Swapping side chains on a minibinder for a BTB domain-containing protein

The target is a BTB domain-containing protein from Acanthomorphata, possibly just one domain of it: MDMAHVASHGKLLLQRLHEQREMDFLCDITIMVRDVEFRAHRNILAAFSKYFSSQAEKGQEITTLDPEKVSRYALEKLLEFIYTGQMNLSRYVCEALMTVQTS

The starting design is an 86-residue minibinder: MRTVRIRFRLKDGRIIEATLRYDPNDPRGLMDVTLRDVETGEEWEEEAYVDLSEPENVIYAAAFYVVYVLDVPIEGYRILSVEVEQ

In silico complex, binder last:
Amino acid sequence: MDMAHVASHGKLLLQRLHEQREMDFLCDITIMVRDVEFRAHRNILAAFSKYFSSQAEKGQEITTLDPEKVSRYALEKLLEFIYTGQMNLSRYVCEALMTVQTS
Amino acid sequence: MRTVRIRFRLKDGRIIEATLRYDPNDPRGLMDVTLRDVETGEEWEEEAYVDLSEPENVIYAAAFYVVYVLDVPIEGYRILSVEVEQ
Repeated sequence: MDMAHVASHGKLLLQRLHEQREMDFLCDITIMVRDVEFRAHRNILAAFSKYFSSQAEKGQEITTLDPEKVSRYALEKLLEFIYTGQMNLSRYVCEALMTVQTS
Repeated sequence: MRTVRIRFRLKDGRIIEATLRYDPNDPRGLMDVTLRDVETGEEWEEEAYVDLSEPENVIYAAAFYVVYVLDVPIEGYRILSVEVEQ
């Protein structure tokens, strides 16, 4: 007997959190690379990434990424992936995602 | 429809086989990903959207799913083989 499955629950919830991020609603962390800033929810980032989990434990409200490891463009794309689970994956995007995934 | 099988050796000794199934002409780039622990038979099934304009991107996507889904550090795997089936 197949177990009941609510396939859309996680996707729907994440979509609403993505909308909140776009509106800067309840965002509590700023991520910077060079002169670009992105607002986000630290609990969402920490759930995805051991790097961001470590930064949250330090209580930092601003996290600066190494521009030699993550470009401005890559940061925008990885945040989009974190909040949607969807991104047209390429070498460039995958390398950025794996960089922030690991501690 | 194309099938690619990649075997990864993890630092903890596990061998993970990624089976990637996709239509190379699908403009959406939809790819089914099955990861399997060769010894235990445990499996994880996922979907990916991959930029198929560069064929090697499927390999990078598989590596990312090994890292993300199985919580493996980036230096914690190496590729043993890549096989393409028609």

Every structure and outcome here is a computed prediction, untested by experiment.

The first mutant, Y68->S, gives a loss in predicted affinity. Y68 sits on the binder's first helix, where its ring lies against the target's F48 and Q101. With serine there, the binder can no longer be placed reliably on the target. Serine is probably too short to reach those neighbours, and the starting design stays.

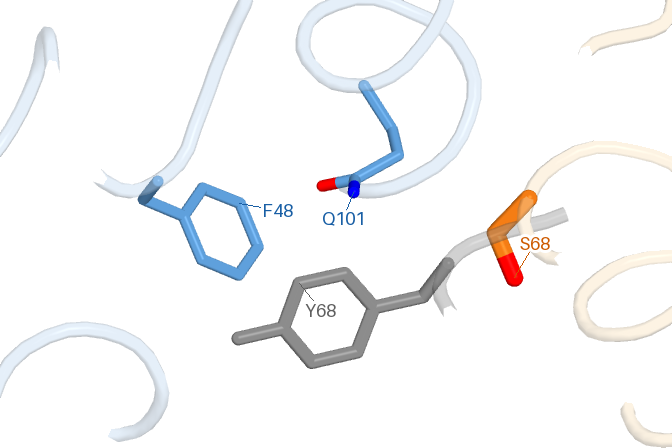
The binder's Y68->S swap, with the old side chain in gray, the new one in orange, and the target's F48 and Q101 in blue. Here and below, any dashes link polar atoms that lie close in one sampled model; a bond that most other predictions lack is treated as absent in the text.

Grafting Y49->M, Y60->W and Y68->R onto the starting design improves its modelled grip. On the binder's fourth strand, M49 keeps the backbone hydrogen bond to target L89 and the contact with Q86, and adds N88. On the helix, W60 gives up tyrosine's hydrogen bond to target R91, but its larger ring covers E95 and M98 as well as R91 and C94. R68 still lies against target F48 and Q101, and now hydrogen bonds to Q101. The binder's R28 and V50 also gain backbone hydrogen bonds with target N88. No single swap can take the credit, and all three carry forward.

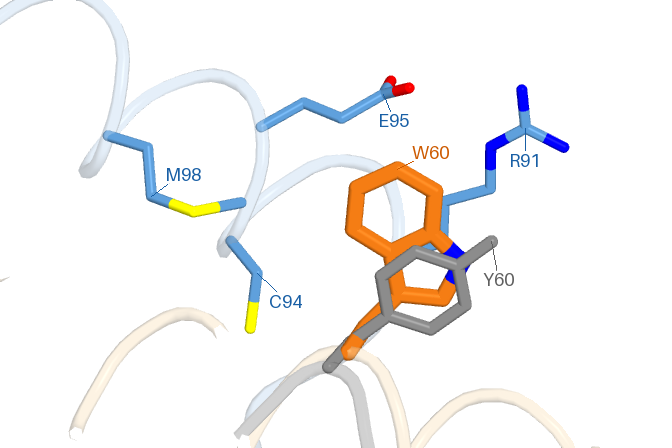
The Y60->W swap beside the target's R91, C94, E95 and M98.

Applied to this new binder, I74->A is predicted to benefit binding. In its loop, I74 touches target M98 and makes a backbone hydrogen bond with T102, while alanine keeps only the M98 contact. The contacts don't explain the gain, though a smaller side chain may let the loop settle more comfortably. A74 is kept.

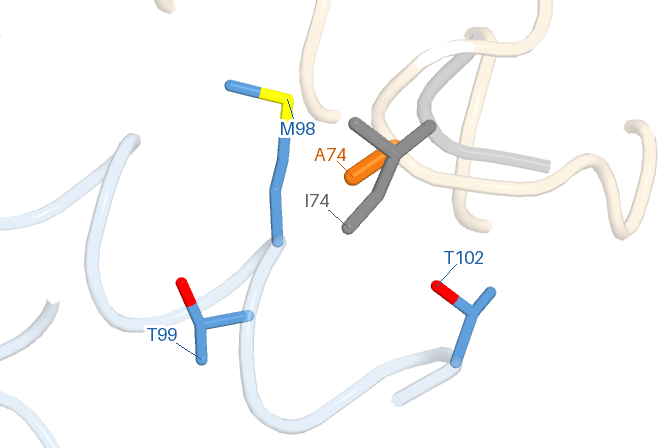
The I74->A swap with the target's M98, T99 and T102.

With M49->V, predicted affinity falls. Valine preserves the backbone bond to target L89 and the contact with N88, but trades Q86 for M87. The binder's E56 picks up target R91, while its R28 and V50 lose their bonds with N88. A short, branched side chain may seat this strand less well than a longer one. M49 stays.

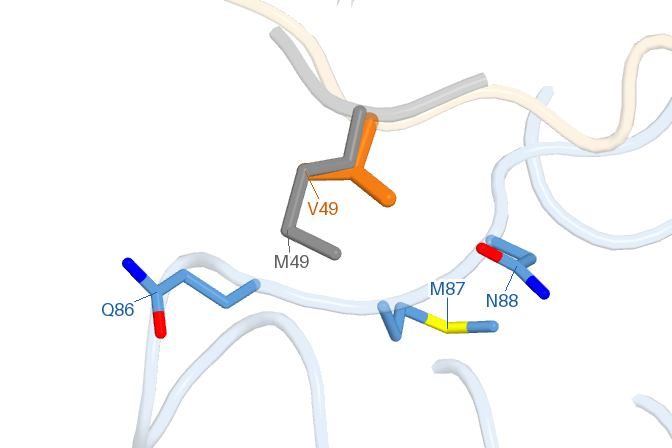
The M49->V swap next to the target's Q86, M87 and N88.

Adding W60->Y, Y65->M and R68->F to the best design so far greatly loosens its modelled grip. All three are on the first helix. Y60 regains the hydrogen bond to target R91 but lets go of E95 and M98. Y65 only grazes target F81 and L89, and methionine makes no lasting contact in its place. F68 still meets target F48, but loses Q101 and arginine's hydrogen bonds to both residues, which a phenyl ring cannot supply. New contacts from binder D51 to target S90 and binder Y77 to target M98 evidently don't compensate. The swaps' effects can't be separated, and none is kept.

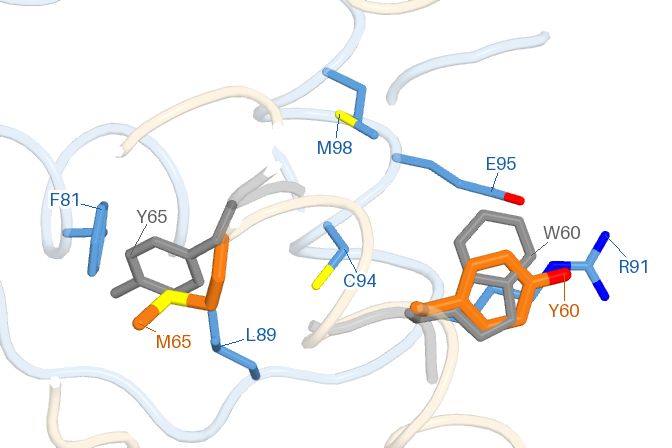
The W60->Y and Y65->M swaps among the target's F81, L89, R91, C94, E95 and M98.

Together, M49->Q, V50->K and F64->W are predicted to be highly detrimental to binding. Beforehand, the binder's M49 and V50 hold the target loop around N88, and its helix residue F64 nestles against target F81, C94, L97 and M98. The mutant has no dependable bound position to inspect. Tryptophan may be too bulky for that hydrophobic patch, or the more polar pair may unsettle the strand and loop. All three are dropped.

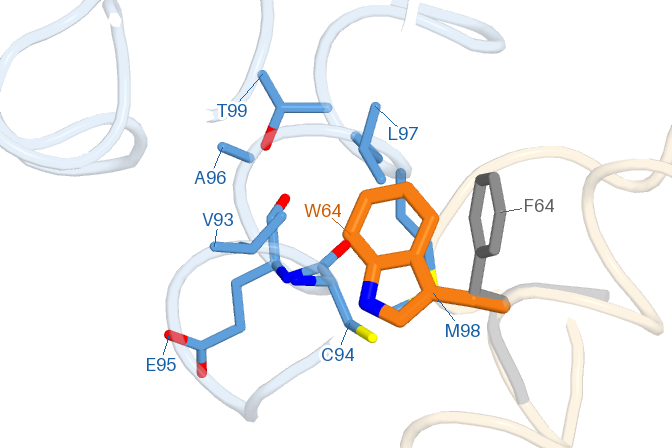
The F64->W swap, overlaid on the earlier design's pose, with target residues V93 through T99.

The mutant Y65->F shows a loss in predicted affinity. Removing the hydroxyl turns a glancing touch on target F81 and L89 into firmer packing on L89, but the binder's V50 loses its backbone bond with target N88. The hydroxyl may help maintain the local shape of the interface. Y65 remains.

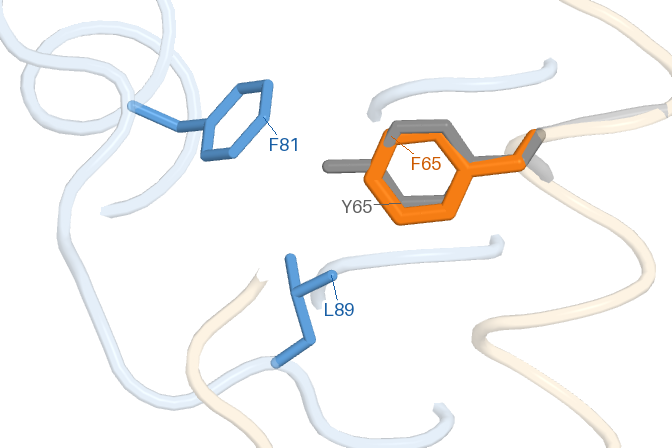
The Y65->F swap near the target's F81 and L89.

Grafting N57->Y onto the best design so far sharply weakens its predicted hold. N57, on the binder's first helix, rests against target S90 and hydrogen bonds to the backbone of R91. With tyrosine, the binder's placement becomes uncertain. A compact amide suits a spot so close to the target's main chain, where a large ring probably cannot make the same bond. N57 stays.

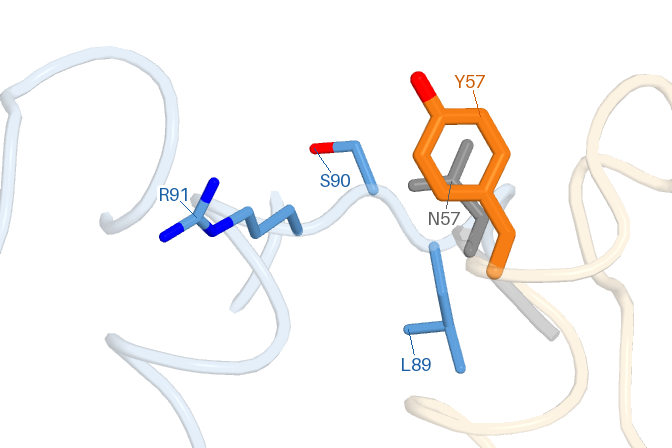
The N57->Y swap beside the target's L89, S90 and R91.

Applied to this binder, D71->P is expected to do serious harm to binding. D71 reaches from a loop to form a salt bridge with target K50, and the mutant yields no trustworthy complex. Proline both removes the negative charge and restricts the backbone, so either effect could be responsible. The aspartate is retained.

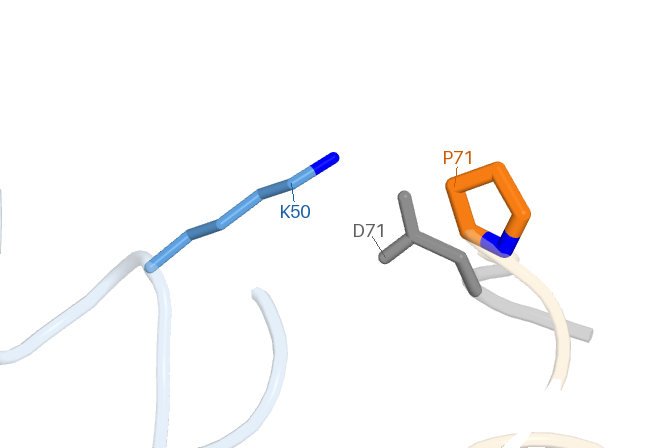
The D71->P swap, overlaid on the earlier design's pose, with the target's K50.

The mutant A61->V brings a gain in predicted affinity. This helix position touches target L89 both before and after the swap. Around it, the binder's F64 now reaches L89 too, and its D51 settles against target N88 and S90. Valine's extra methyl groups plausibly fill spare room beside the leucine and tighten the surrounding fit. V61 joins the best design so far.

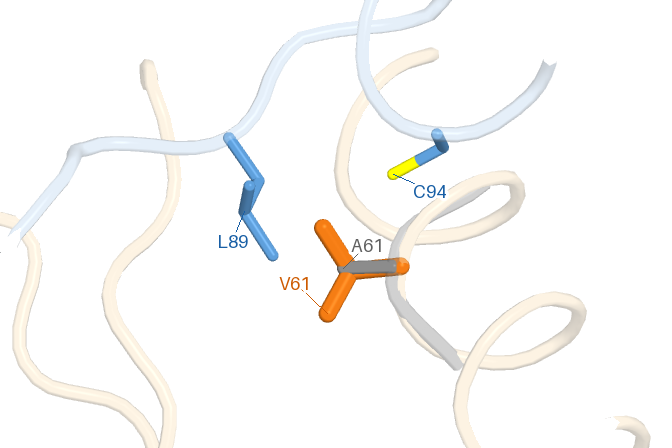
The A61->V swap with the target's L89 and C94.

Putting F64->L into that design loosens its modelled grip. Leucine still touches C94, L97 and M98 on the target's helix, but loses F81 and L89. Being hydrophobic seems insufficient here, since it apparently takes the reach of the ring to span the patch. F64 stays.

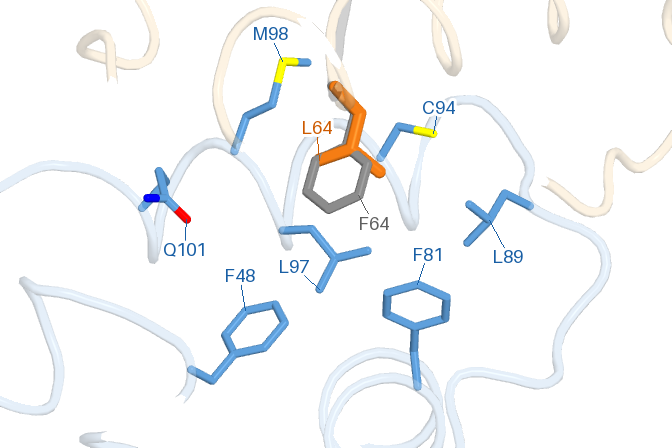
The F64->L swap among target residues including F81, L89, C94, L97 and M98.

The combination of A63->V, D71->R and V72->Q is predicted to be very damaging to binding. Before the swaps, the binder's helix residue A63 just brushes target M98, while in the loop D71 pairs with target K50 and V72 makes a backbone hydrogen bond with T102. Afterwards, no convincing bound arrangement emerges. Arginine would put a positive charge next to a lysine, a likely penalty, but the other swaps may contribute. None carries forward.

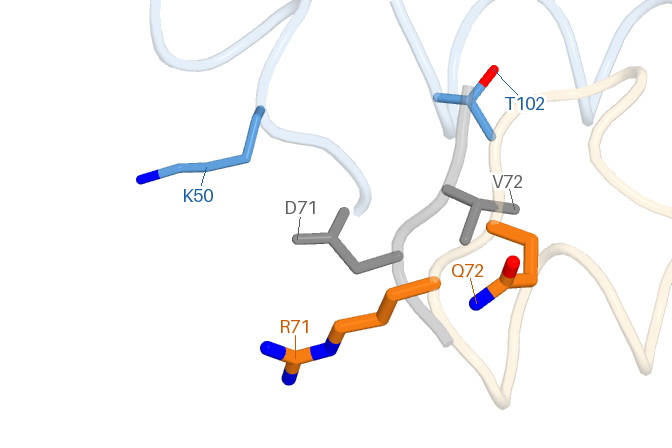
The D71->R and V72->Q swaps with the target's K50 and T102.

Y65->F, tried now with V61 in place, gives a large loss in predicted affinity. Tyrosine lightly touches target F81 and L89, and phenylalanine only skims L89. The clearer change is at target N88, which loses its backbone bond with binder R28 and its packing against M49 and D51, although D51 gains a backbone bond to it. Both tests of this swap disturb N88, suggesting that Y65 supports the interface indirectly. The tyrosine is kept.

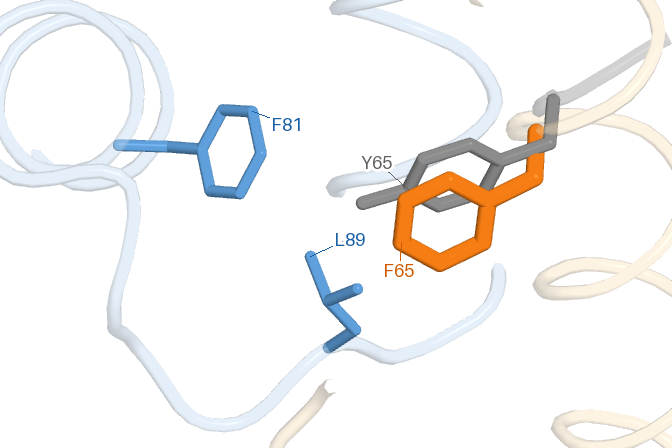
The Y65->F swap alongside the target's F81 and L89.

Grafting R28->Y, N57->T and A74->G onto the best design so far greatly loosens its computed grip. The original residues tie the binder to different places on the target: R28 to N88, N57 to S90 and R91, and A74 to M98. The mutant's position is too uncertain to read new contacts from. Threonine may miss asparagine's hydrogen bond, and glycine removes a methyl group while making its loop floppier, but no cause is isolated. All three are discarded.

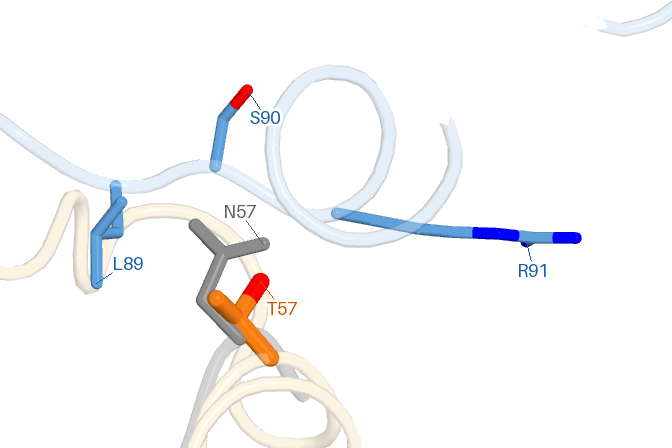
The N57->T swap near the target's L89, S90 and R91.

Applied to this binder, F64->V is predicted to be detrimental to binding. Like leucine, valine keeps target C94, L97 and M98 but falls short of F81 and L89. The binder's W60 also loses target M98, and its R68 loses Q101. New backbone bonds from binder V67 and V72 to Q101, and a contact from binder Y77 to M98, don't appear to make up the difference. Phenylalanine stays again.

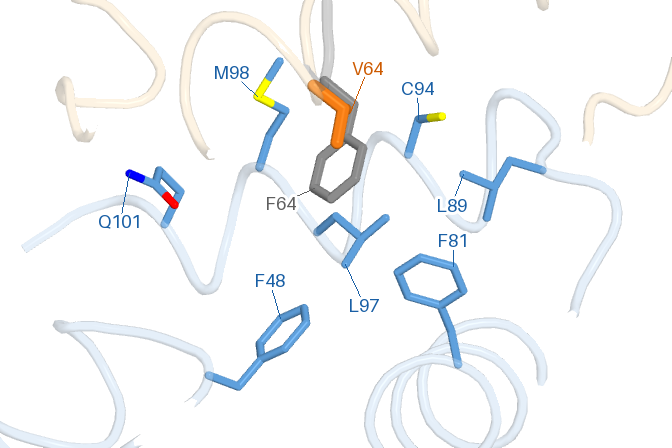
The F64->V swap among target residues including F81, L89, C94, L97, M98 and Q101.

The mutant M49->L comes out about level in predicted affinity. Leucine reproduces methionine's current contacts with target Q86, M87 and N88, along with the backbone bond to L89, and the binder's V61 gains a contact with target C94. Leucine is longer than valine and branches further from the backbone, which may be why it stands in more easily. With no clear gain, M49 stays.

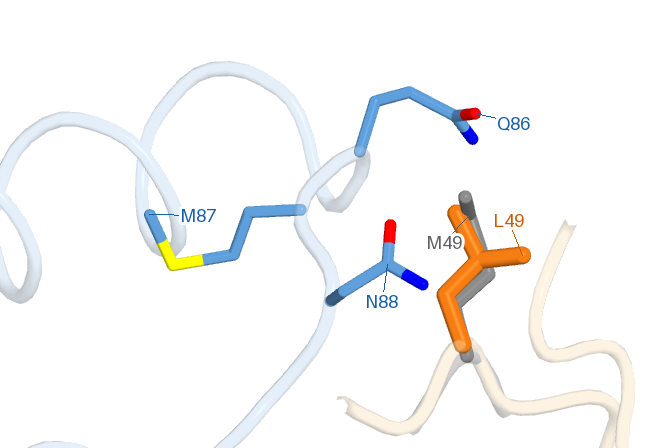
The M49->L swap next to the target's Q86, M87 and N88.

The best design overall carries Y49->M, Y60->W, A61->V, Y68->R and I74->A. Its interface is modelled with confidence, and it is predicted to bind far better than the start.

Its sequence is: MRTVRIRFRLKDGRIIEATLRYDPNDPRGLMDVTLRDVETGEEWEEEAMVDLSEPENVIWVAAFYVVRVLDVPAEGYRILSVEVEQ

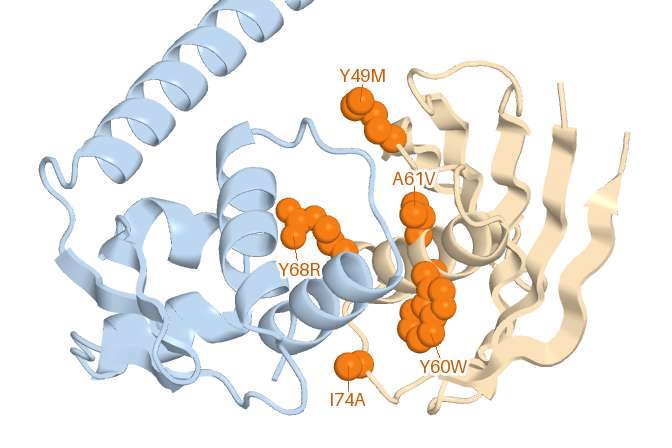
The whole final complex, with the target in pale blue, the binder in pale orange, and side chains that differ from the start as orange spheres.

For this target, the predictions favor a binder helix that covers the hydrophobic surface formed by the target's F81, L89, C94, L97 and M98. Phenylalanine at binder position 64 spans that surface, and valine does better than alanine at 61. Tryptophan at 60 spreads along the target's helix, and arginine at 68 offers both length and hydrogen bonds near target F48 and Q101, though these two were only favored as part of a group.

Beside the helix, the predictions favor backbone pairing of binder positions 49 and 51 with target L89, with methionine or leucine at 49 and the bonds around target N88 intact. They also favor keeping the binder's N57 against the backbone of target R91, its acidic D71 opposite target K50, tyrosine at 65 and a small alanine at 74. The single swaps to avoid are valine at 49, tyrosine at 57, leucine or valine at 64, phenylalanine at 65, serine at 68 and proline at 71. Tryptophan at 64, arginine at 71 and glycine at 74 are suspect too, but each was tried only alongside other changes.